Scientist: The target is a bacterial RusA family crossover junction endodeoxyribonuclease.

Target sequence: MVSFVVHGEPVPQPRPRVSTVGGFARAYVPKDHPVHAYRQAVQLAAAGAGLRHVTTSVQVVIGCVFARPKSHFAKRGLKATAPQLPRPDVDNLAKAVLDALGGFFDDTLVEGLTVAKCYGEPARTEVTIECTS

Starting minibinder: MRKYRILGRKAFPRENIVELLLEDEEGRRMEMLFRVSRRKYLRLLRAVEEGVEFKLPDAKLHFLFRDGFPYTETSAERARRLAQ

Structure prediction before any mutation:
């Protein structure tokens, strides 16, 4: 079992853009998109926690914690109109993390996936990977 | 530690996906997605539909808060907690 934390706001997998430069339609994500840094942070945290290449089935638990922006608060506390949940879809949050981990295991080895999102402090992504037999 | 009410659910039978909208006793909300085996999907869906009391099928589906992050208690951790 390997567990690690990625500090900072979780970044969901974006829709790729399409480019026709060079005469071919190609899907890409802009090079300055925050998801590139997020994926790198996931990879570094996983390696630092001792995750190695895995060829057996895995269970993956991903928790995405978003900090509330200041605009959600009034002088008396949390606004009644403040959103109750972060906006990014949980499936896109999972996609970004699993894509970053593709060098350690193939997505087809994920026997069980649990993803959660909520507001909390500090903004972070918590990941647990457990090999199953 | 925290008890959750299920405020909503979505099931995607072809993908074996269940999504839950949960709320704790303090009104804080969490959205969860489970993609599991067909057998676990059916167990989870039945537990969600039967239980006002969150009759979750095993310790892996117990919702525990730890530092504001959803935590799935292992069987070993549950045994240690119950022995206290």
């Amino acid at each position: 079992m390997v567990s690690f934390v990625v500090h900072g706001e979780p970044v969901p997998q974006p829709r790729p853009r399409v480019s026709t430069v060079g005469g071919f339609a190609r899907a890409y994500v802009p090079k300055d998109h925050p998801v590139h840094a997020y994926r790198q942070a996931v990879q570094l945290a996983a390696a630092g926690a001792g995750l190695r290449h895995v060829t057996t089935s895995v269970q993956v638990v991903i928790g995405c914690v978003f900090a509330r922006p200041k605009s959600h608060f009034a002088k008396r506390g949390l606004k009644a109109t403040a959103p109750q949940l972060p906006r990014p879809d949980v499936d896109n949050l999972a996609k970004a993390v699993l894509d970053a981990l593709g060098g350690f295991f193939d997505d087809t080895l994920v026997e069980g996936l649990t993803v959660a999102k909520c507001y909390g402090e500090p903004a972070r992504t918590e990941v647990t990977i457990e090999c199953t037999s | 530690m925290r008890k959750y009410r299920i405020l909503g659910r979505k099931a995607f039978p072809r993908e074996n996906i269940v999504e839950l909208l949960l709320e704790d006793e303090e009104g804080r909300r969490m959205e969860m997605l489970f993609r599991v085996s067909r057998r676990k999907y059916l167990r989870l869906l039945r537990a969600v539909e039967e239980g006002v009391e969150f009759k979750l099928p095993d310790a892996k589906l117990h919702f525990l808060f730890r530092d504001g992050f959803p935590y799935t208690e292992t069987s070993a951790e549950r045994a240690r907690r119950l022995a206290q």

All structures and effects here come from computation, not experiment.

How does the binder with Leu33Arg/Lys40Leu/Asp67Gln/Gly68Gln compare in predicted affinity with the start, our reference?

Colleague: It falls far short, and no reliable complex emerges. Binder Leu33 rests against target Val90 in the reference, so arginine may suit that spot poorly, but any of the four mutations could contribute.

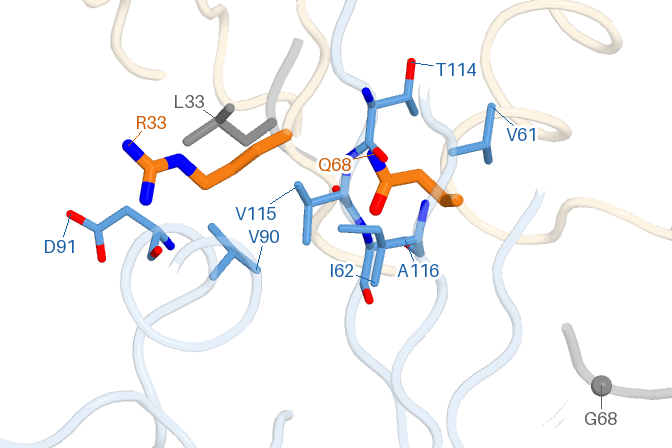
Leu33Arg/Gly68Gln overlaid on the reference pose near target Val61 and Val90, with old side chains gray, new ones orange and target residues blue. Dashes in these pictures mark polar contacts in a single prediction; the text follows the consensus of the predictions, so the two can differ.

Scientist: Is Arg29Leu/Met32Asn/Leu33Met/Phe69Lys expected to bind more or less avidly?

Colleague: Much less avidly, as modelled. The binder shifts, and although its Met33 reaches target Val90, Asp91 and Val115, its Asn32 only grazes target Ala116, where methionine packed. That loss may contribute.

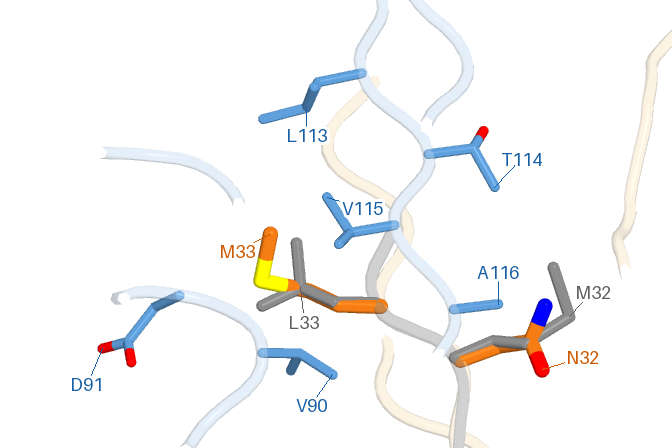
Leu33Met/Met32Asn beside target Val90, Asp91 and Ala116.

Scientist: Is Pro57Arg a predicted gain-of-affinity mutation?

Colleague: No, computed affinity drops sharply, and the binder has no dependable placement. Its Pro57 makes no lasting target contact, so the contacts don't explain this.

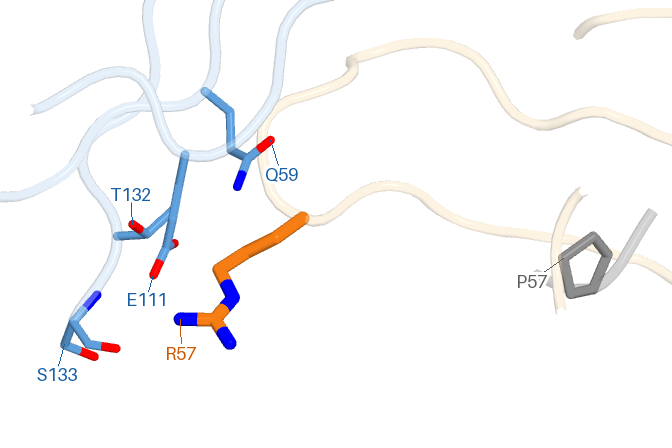
Pro57Arg overlaid on the reference pose near target Gln59 and Glu111.

Scientist: Would Leu21Arg/Glu31Arg/Arg35Glu/Phe69Ile leave modelled binding unaffected?

Colleague: No, predicted binding drops steeply, with no convincing complex. In the reference, binder Glu31 forms a salt bridge with target Lys117, and binder Leu21 touches target Leu85. The arginines could repel that lysine and spoil the nonpolar contact.

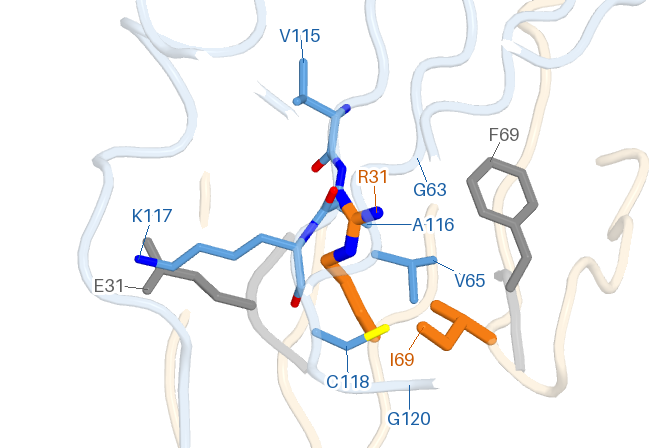
Glu31Arg/Phe69Ile overlaid on the reference pose near target Val65 and Lys117.

Scientist: In what direction, if any, would Leu33Ala/Arg66Gly/Gly68Glu/Phe69Ile move predicted binding?

Colleague: Far downward. Binder Ala33 keeps the backbone hydrogen bond to target Val115 but loses target Val90, presumably being too short. The binder shifts and finds other contacts, while its Glu31 loses target Val90 and the salt bridge.

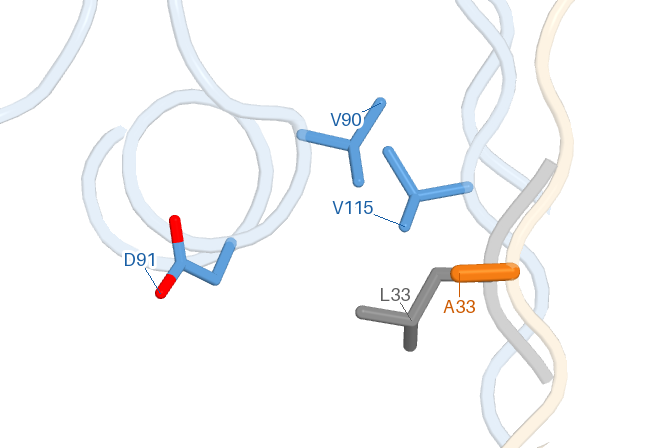
Leu33Ala beside target Val90, Asp91 and Val115.

Scientist: How does Leu33Lys/Pro57Arg/Asp58Val/Lys60Asn compare with the reference?

Colleague: It outperforms it in predicted affinity and becomes the reference. In a shifted pose, binder Lys33 and Arg57 form salt bridges with target Asp91 and Glu130, respectively. Binder Val58 meets target Val61, and binder Asn60 meets target Met1 and Thr128. The wider interface probably helps, though no single mutation can take credit. Pro57Arg alone is harmful, so its context seems to matter.

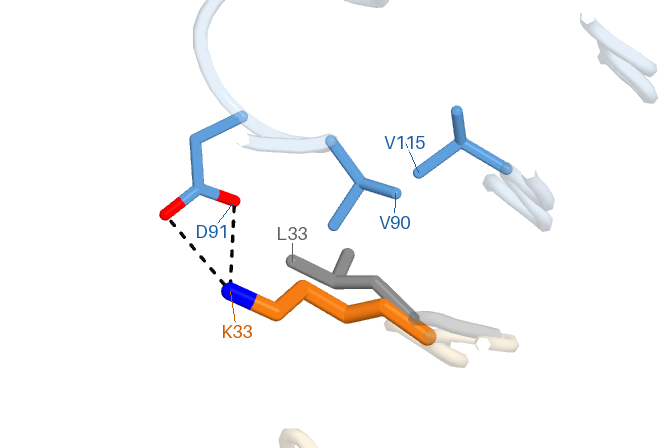
Leu33Lys beside target Val90, Asp91 and Val115.

Scientist: Should Arg9His/Pro70Val bind more or less avidly in the model?

Colleague: About equally, by prediction, so the reference stays. Neither binder position holds a target contact before or after, although contacts around target Thr114 rearrange.

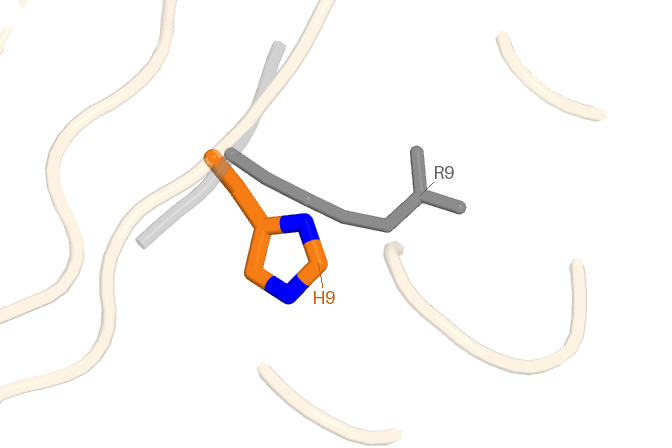
Arg9His, with no target residue close enough to draw.

Scientist: Does Arg9His/Thr72Ile bring a gain in computed affinity?

Colleague: Yes, computed affinity improves, and both mutations carry forward. Neither residue steadily touches the target. Elsewhere, binder Arg35 gains a hydrogen bond to the target's Val110 backbone, and binder Asn60 loses target Met1. The contacts offer no clear explanation.

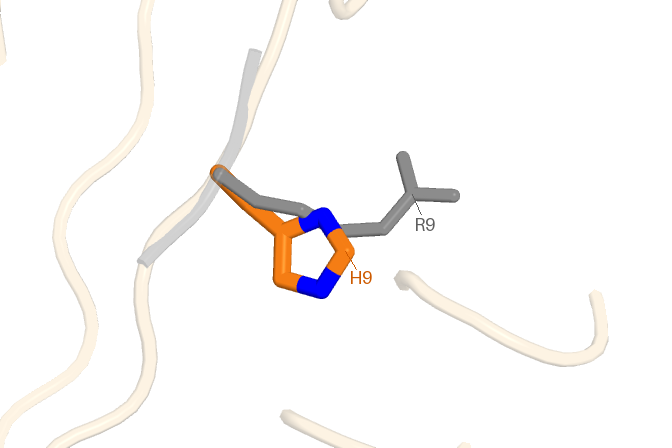
Arg9His on the binder, with no target residue within drawing range.

Scientist: Is it true that Lys33Leu would leave predicted binding unaffected?

Colleague: No, predicted binding rises, making this the reference. Restoring leucine gives up the salt bridge but keeps packing against target Val90 and Asp91. Binder Arg35 trades its bond to target Val110 for a salt bridge with target Asp107, and binder Val58 adds target Gly112 and Leu113. Nonpolar packing beside the target's Val90 may be worth more than a charge pair that competes with water.

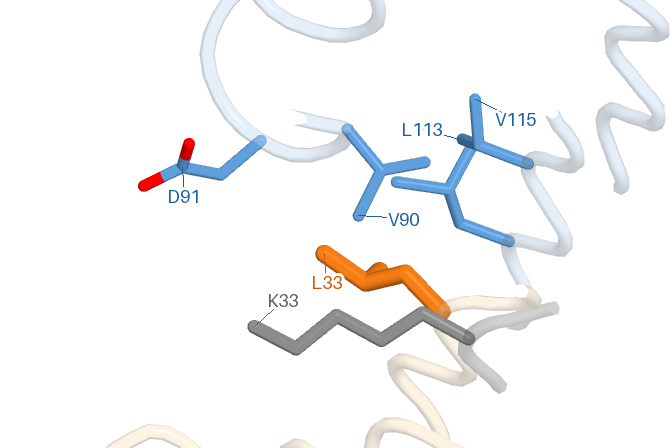
Lys33Leu beside target Val90, Asp91, Leu113 and Val115.

Scientist: Which way, if any, would Glu31Asp move modelled binding?

Colleague: It stays about level, and so Glu31 remains in the binder. The shorter aspartate loses the salt bridge to target Lys117 but keeps the backbone hydrogen bond and packing, suggesting that the bridge is dispensable.

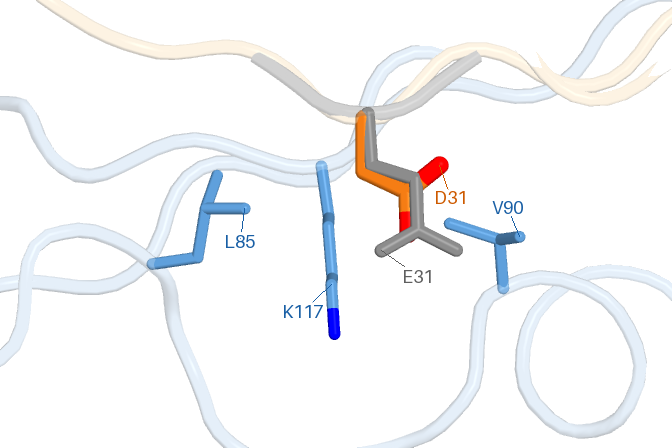
Glu31Asp beside target Leu85, Val90 and Lys117.

Scientist: How does Met32Gln/Asn60Asp compare in expected affinity?

Colleague: It matches the reference closely and isn't kept. Binder Gln32 still lies against target Ala116 and adds a hydrogen bond to target Thr114, so a long polar residue seems acceptable. Binder Asp60 retains target Met1 and Thr128.

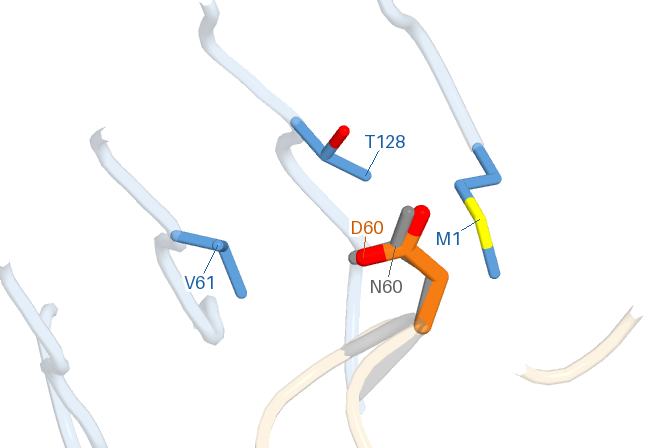
Asn60Asp beside target Met1, Val61 and Thr128.

Scientist: Is Arg29Trp/Leu33Asn/Val36Asn/Asn60Gln predicted to bind more or less avidly?

Colleague: Far less avidly, with no trustworthy pose predicted. Replacing binder Leu33 with a polar residue beside target Val90 is a plausible cause, though the other mutations cloud the matter.

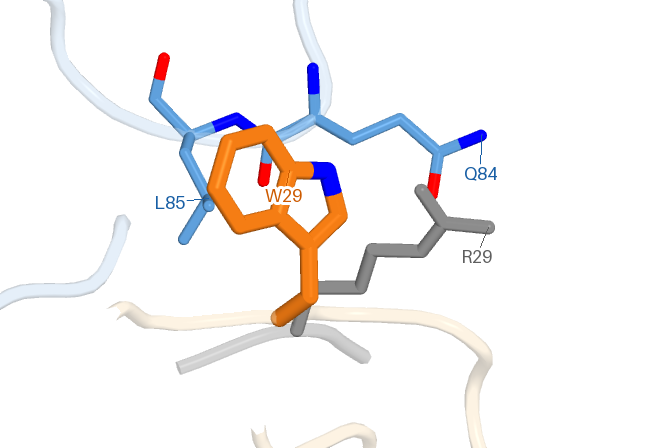
Arg29Trp overlaid on the reference pose near target Gln84 and Leu85.

Scientist: Does Arg29Tyr/Glu31Ile/Met32Val/Asn60His raise modelled affinity?

Colleague: No, it is essentially unchanged, and the reference stands. Binder Ile31 keeps the packing and backbone bond at target Lys117, again without a salt bridge. Binder Tyr29 retains target Gln84 and Leu85, binder Val32 only brushes target Ala116, and binder His60 adds target Val61. Gains and losses may cancel.

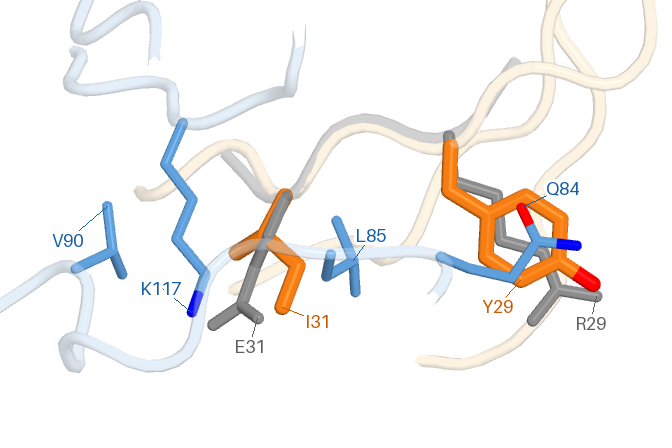
Glu31Ile/Arg29Tyr beside target Gln84, Leu85, Val90 and Lys117.

Scientist: Would Arg29Thr/Leu33Ile/Arg35Trp/Val58Ser leave computed binding as it is?

Colleague: No, computed binding falls heavily. Binder Trp35 adds packing but loses the salt bridge to target Asp107, and binder Ile33 loses target Asp91. Binder Ser58, small and polar, gives up most of valine's contact with target Val61 and Gly112 through Thr114. Any of these losses could matter.

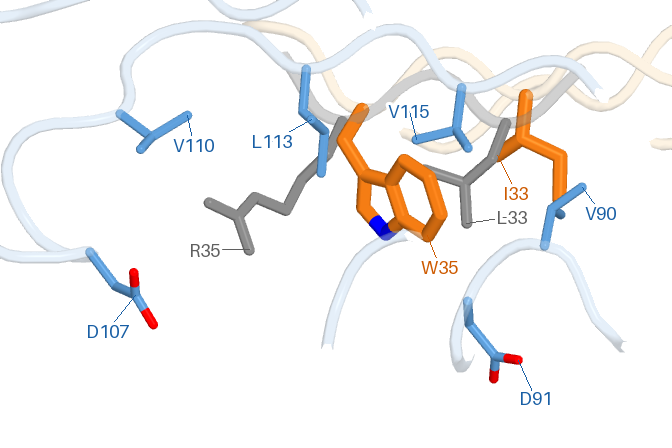
Arg35Trp/Leu33Ile beside target Val90, Asp91, Asp107 and Leu113.

Scientist: In what direction, if any, does Glu31Pro take predicted binding?

Colleague: Steeply downward. The binder docks differently, with its Pro31 against target Ala37 and Ala41. Proline lacks a backbone NH and distorts strands, so it probably breaks the pairing with target Lys117 that glutamate, aspartate and isoleucine all preserve.

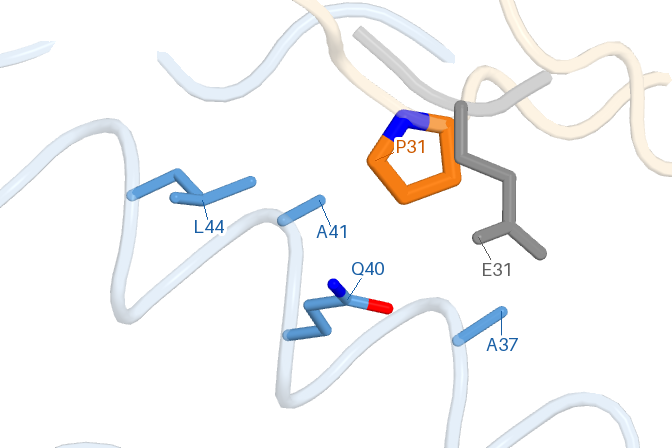
Glu31Pro near target Ala37 and Ala41, with the old binder overlaid on the new pose.

Scientist: How does Glu31Asp/Met32Ala/Arg57Lys/Leu61Val measure up to the reference?

Colleague: Its predicted affinity falls far short. Binder Ala32, Lys57 and Val61 scarcely reach target Ala116, Glu130 and Val61, respectively. Both mutated salt bridges disappear, as does the backbone bond from binder Ala59 to target Gln59. Glu31Asp alone is tolerated, so shortening several side chains together may be the trouble.

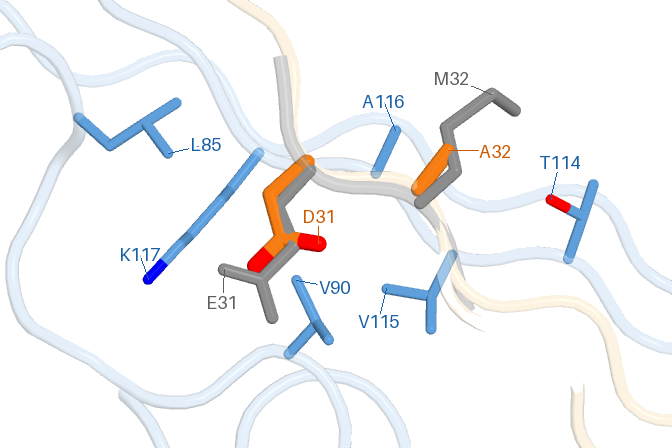
Glu31Asp/Met32Ala beside target Leu85, Ala116 and Lys117.

Scientist: Is Arg29Ala expected to bind more or less avidly?

Colleague: About equally in the model, leaving the reference in place. Alanine still touches target Gln84 and Leu85, so arginine's length and charge appear unnecessary.

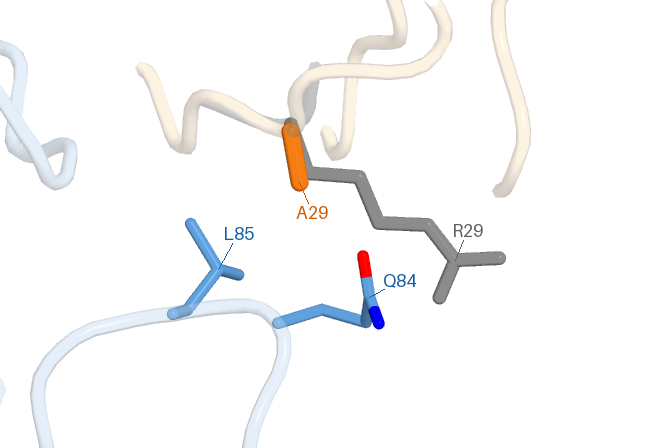
Arg29Ala beside target Gln84 and Leu85.

Scientist: Does Phe34Gly/Ala59Gly improve predicted affinity?

Colleague: No, it greatly reduces it, and the pose becomes uncertain. In the reference, binder Phe34 rests on target Thr114 and binder Ala59 on target Gln59. Glycine removes both side chains and may loosen the backbone, though the two mutations can't be separated.

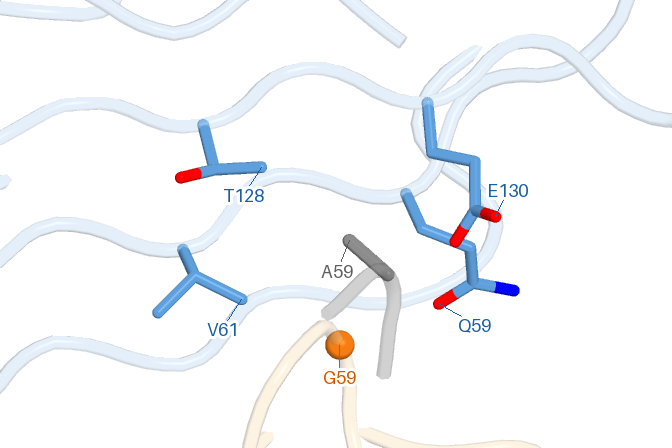
Ala59Gly near target Gln59, Val61, Thr128 and Glu130.

Scientist: Would Arg57Lys leave modelled binding unaffected?

Colleague: Yes, essentially unaffected by prediction, so arginine stays. Lysine keeps the salt bridge to target Glu130, suggesting that either positive residue serves.

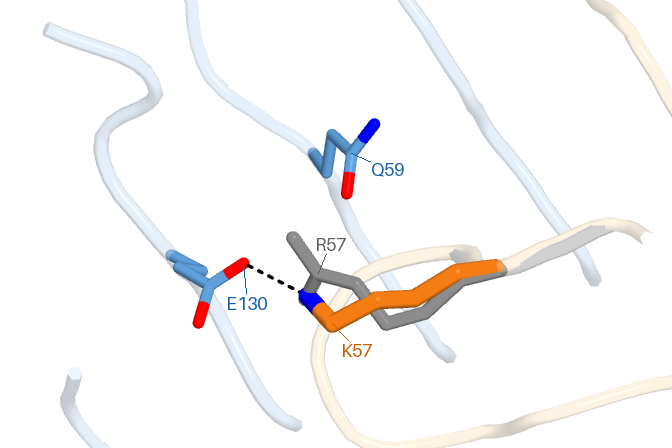
Arg57Lys beside target Gln59 and Glu130.

Scientist: Which design ranks best overall?

Colleague: The one carrying Arg9His/Pro57Arg/Asp58Val/Lys60Asn/Thr72Ile, with leucine back at position 33. It is predicted to bind far better than the start, with a confidently modelled interface.

Its sequence: MRKYRILGHKAFPRENIVELLLEDEEGRRMEMLFRVSRRKYLRLLRAVEEGVEFKLRVANLHFLFRDGFPYIETSAERARRLAQ

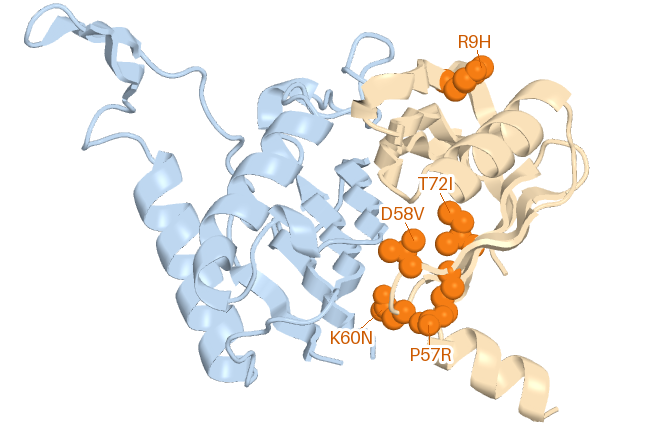
The whole final complex, with the target pale blue, the binder pale orange and side chains that differ from the start as orange spheres.

Scientist: What does this target want from a binder?

Colleague: The predictions favor a binder strand whose positions 31, 33 and 35 pair through the backbone with target Lys117, Val115 and Leu113. Leucine is preferred over lysine at 33, against target Val90. The best design also sets binder Arg35 opposite target Asp107, binder Phe34 on target Thr114, and binder Met30 and Met32 on target Ala116.

They also favor a second patch on the binder: a positive residue at 57 for target Glu130, nonpolar Val58 and Leu61 around target Val61, and Ala59 against target Gln59. Much of this evidence comes from combined mutations, so individual preferences are tentative.

Binder positions 29 and 60 accept varied side chains, 32 accepts glutamine or valine in the combinations tried, and 31 seems not to need a charge. The predictions argue against proline at 31 and against Pro57Arg alone in the starting design. Less directly, they disfavor alanine or asparagine at 33, reversed charges along the paired strand, glycines at contact positions, and shortening several interface side chains at once.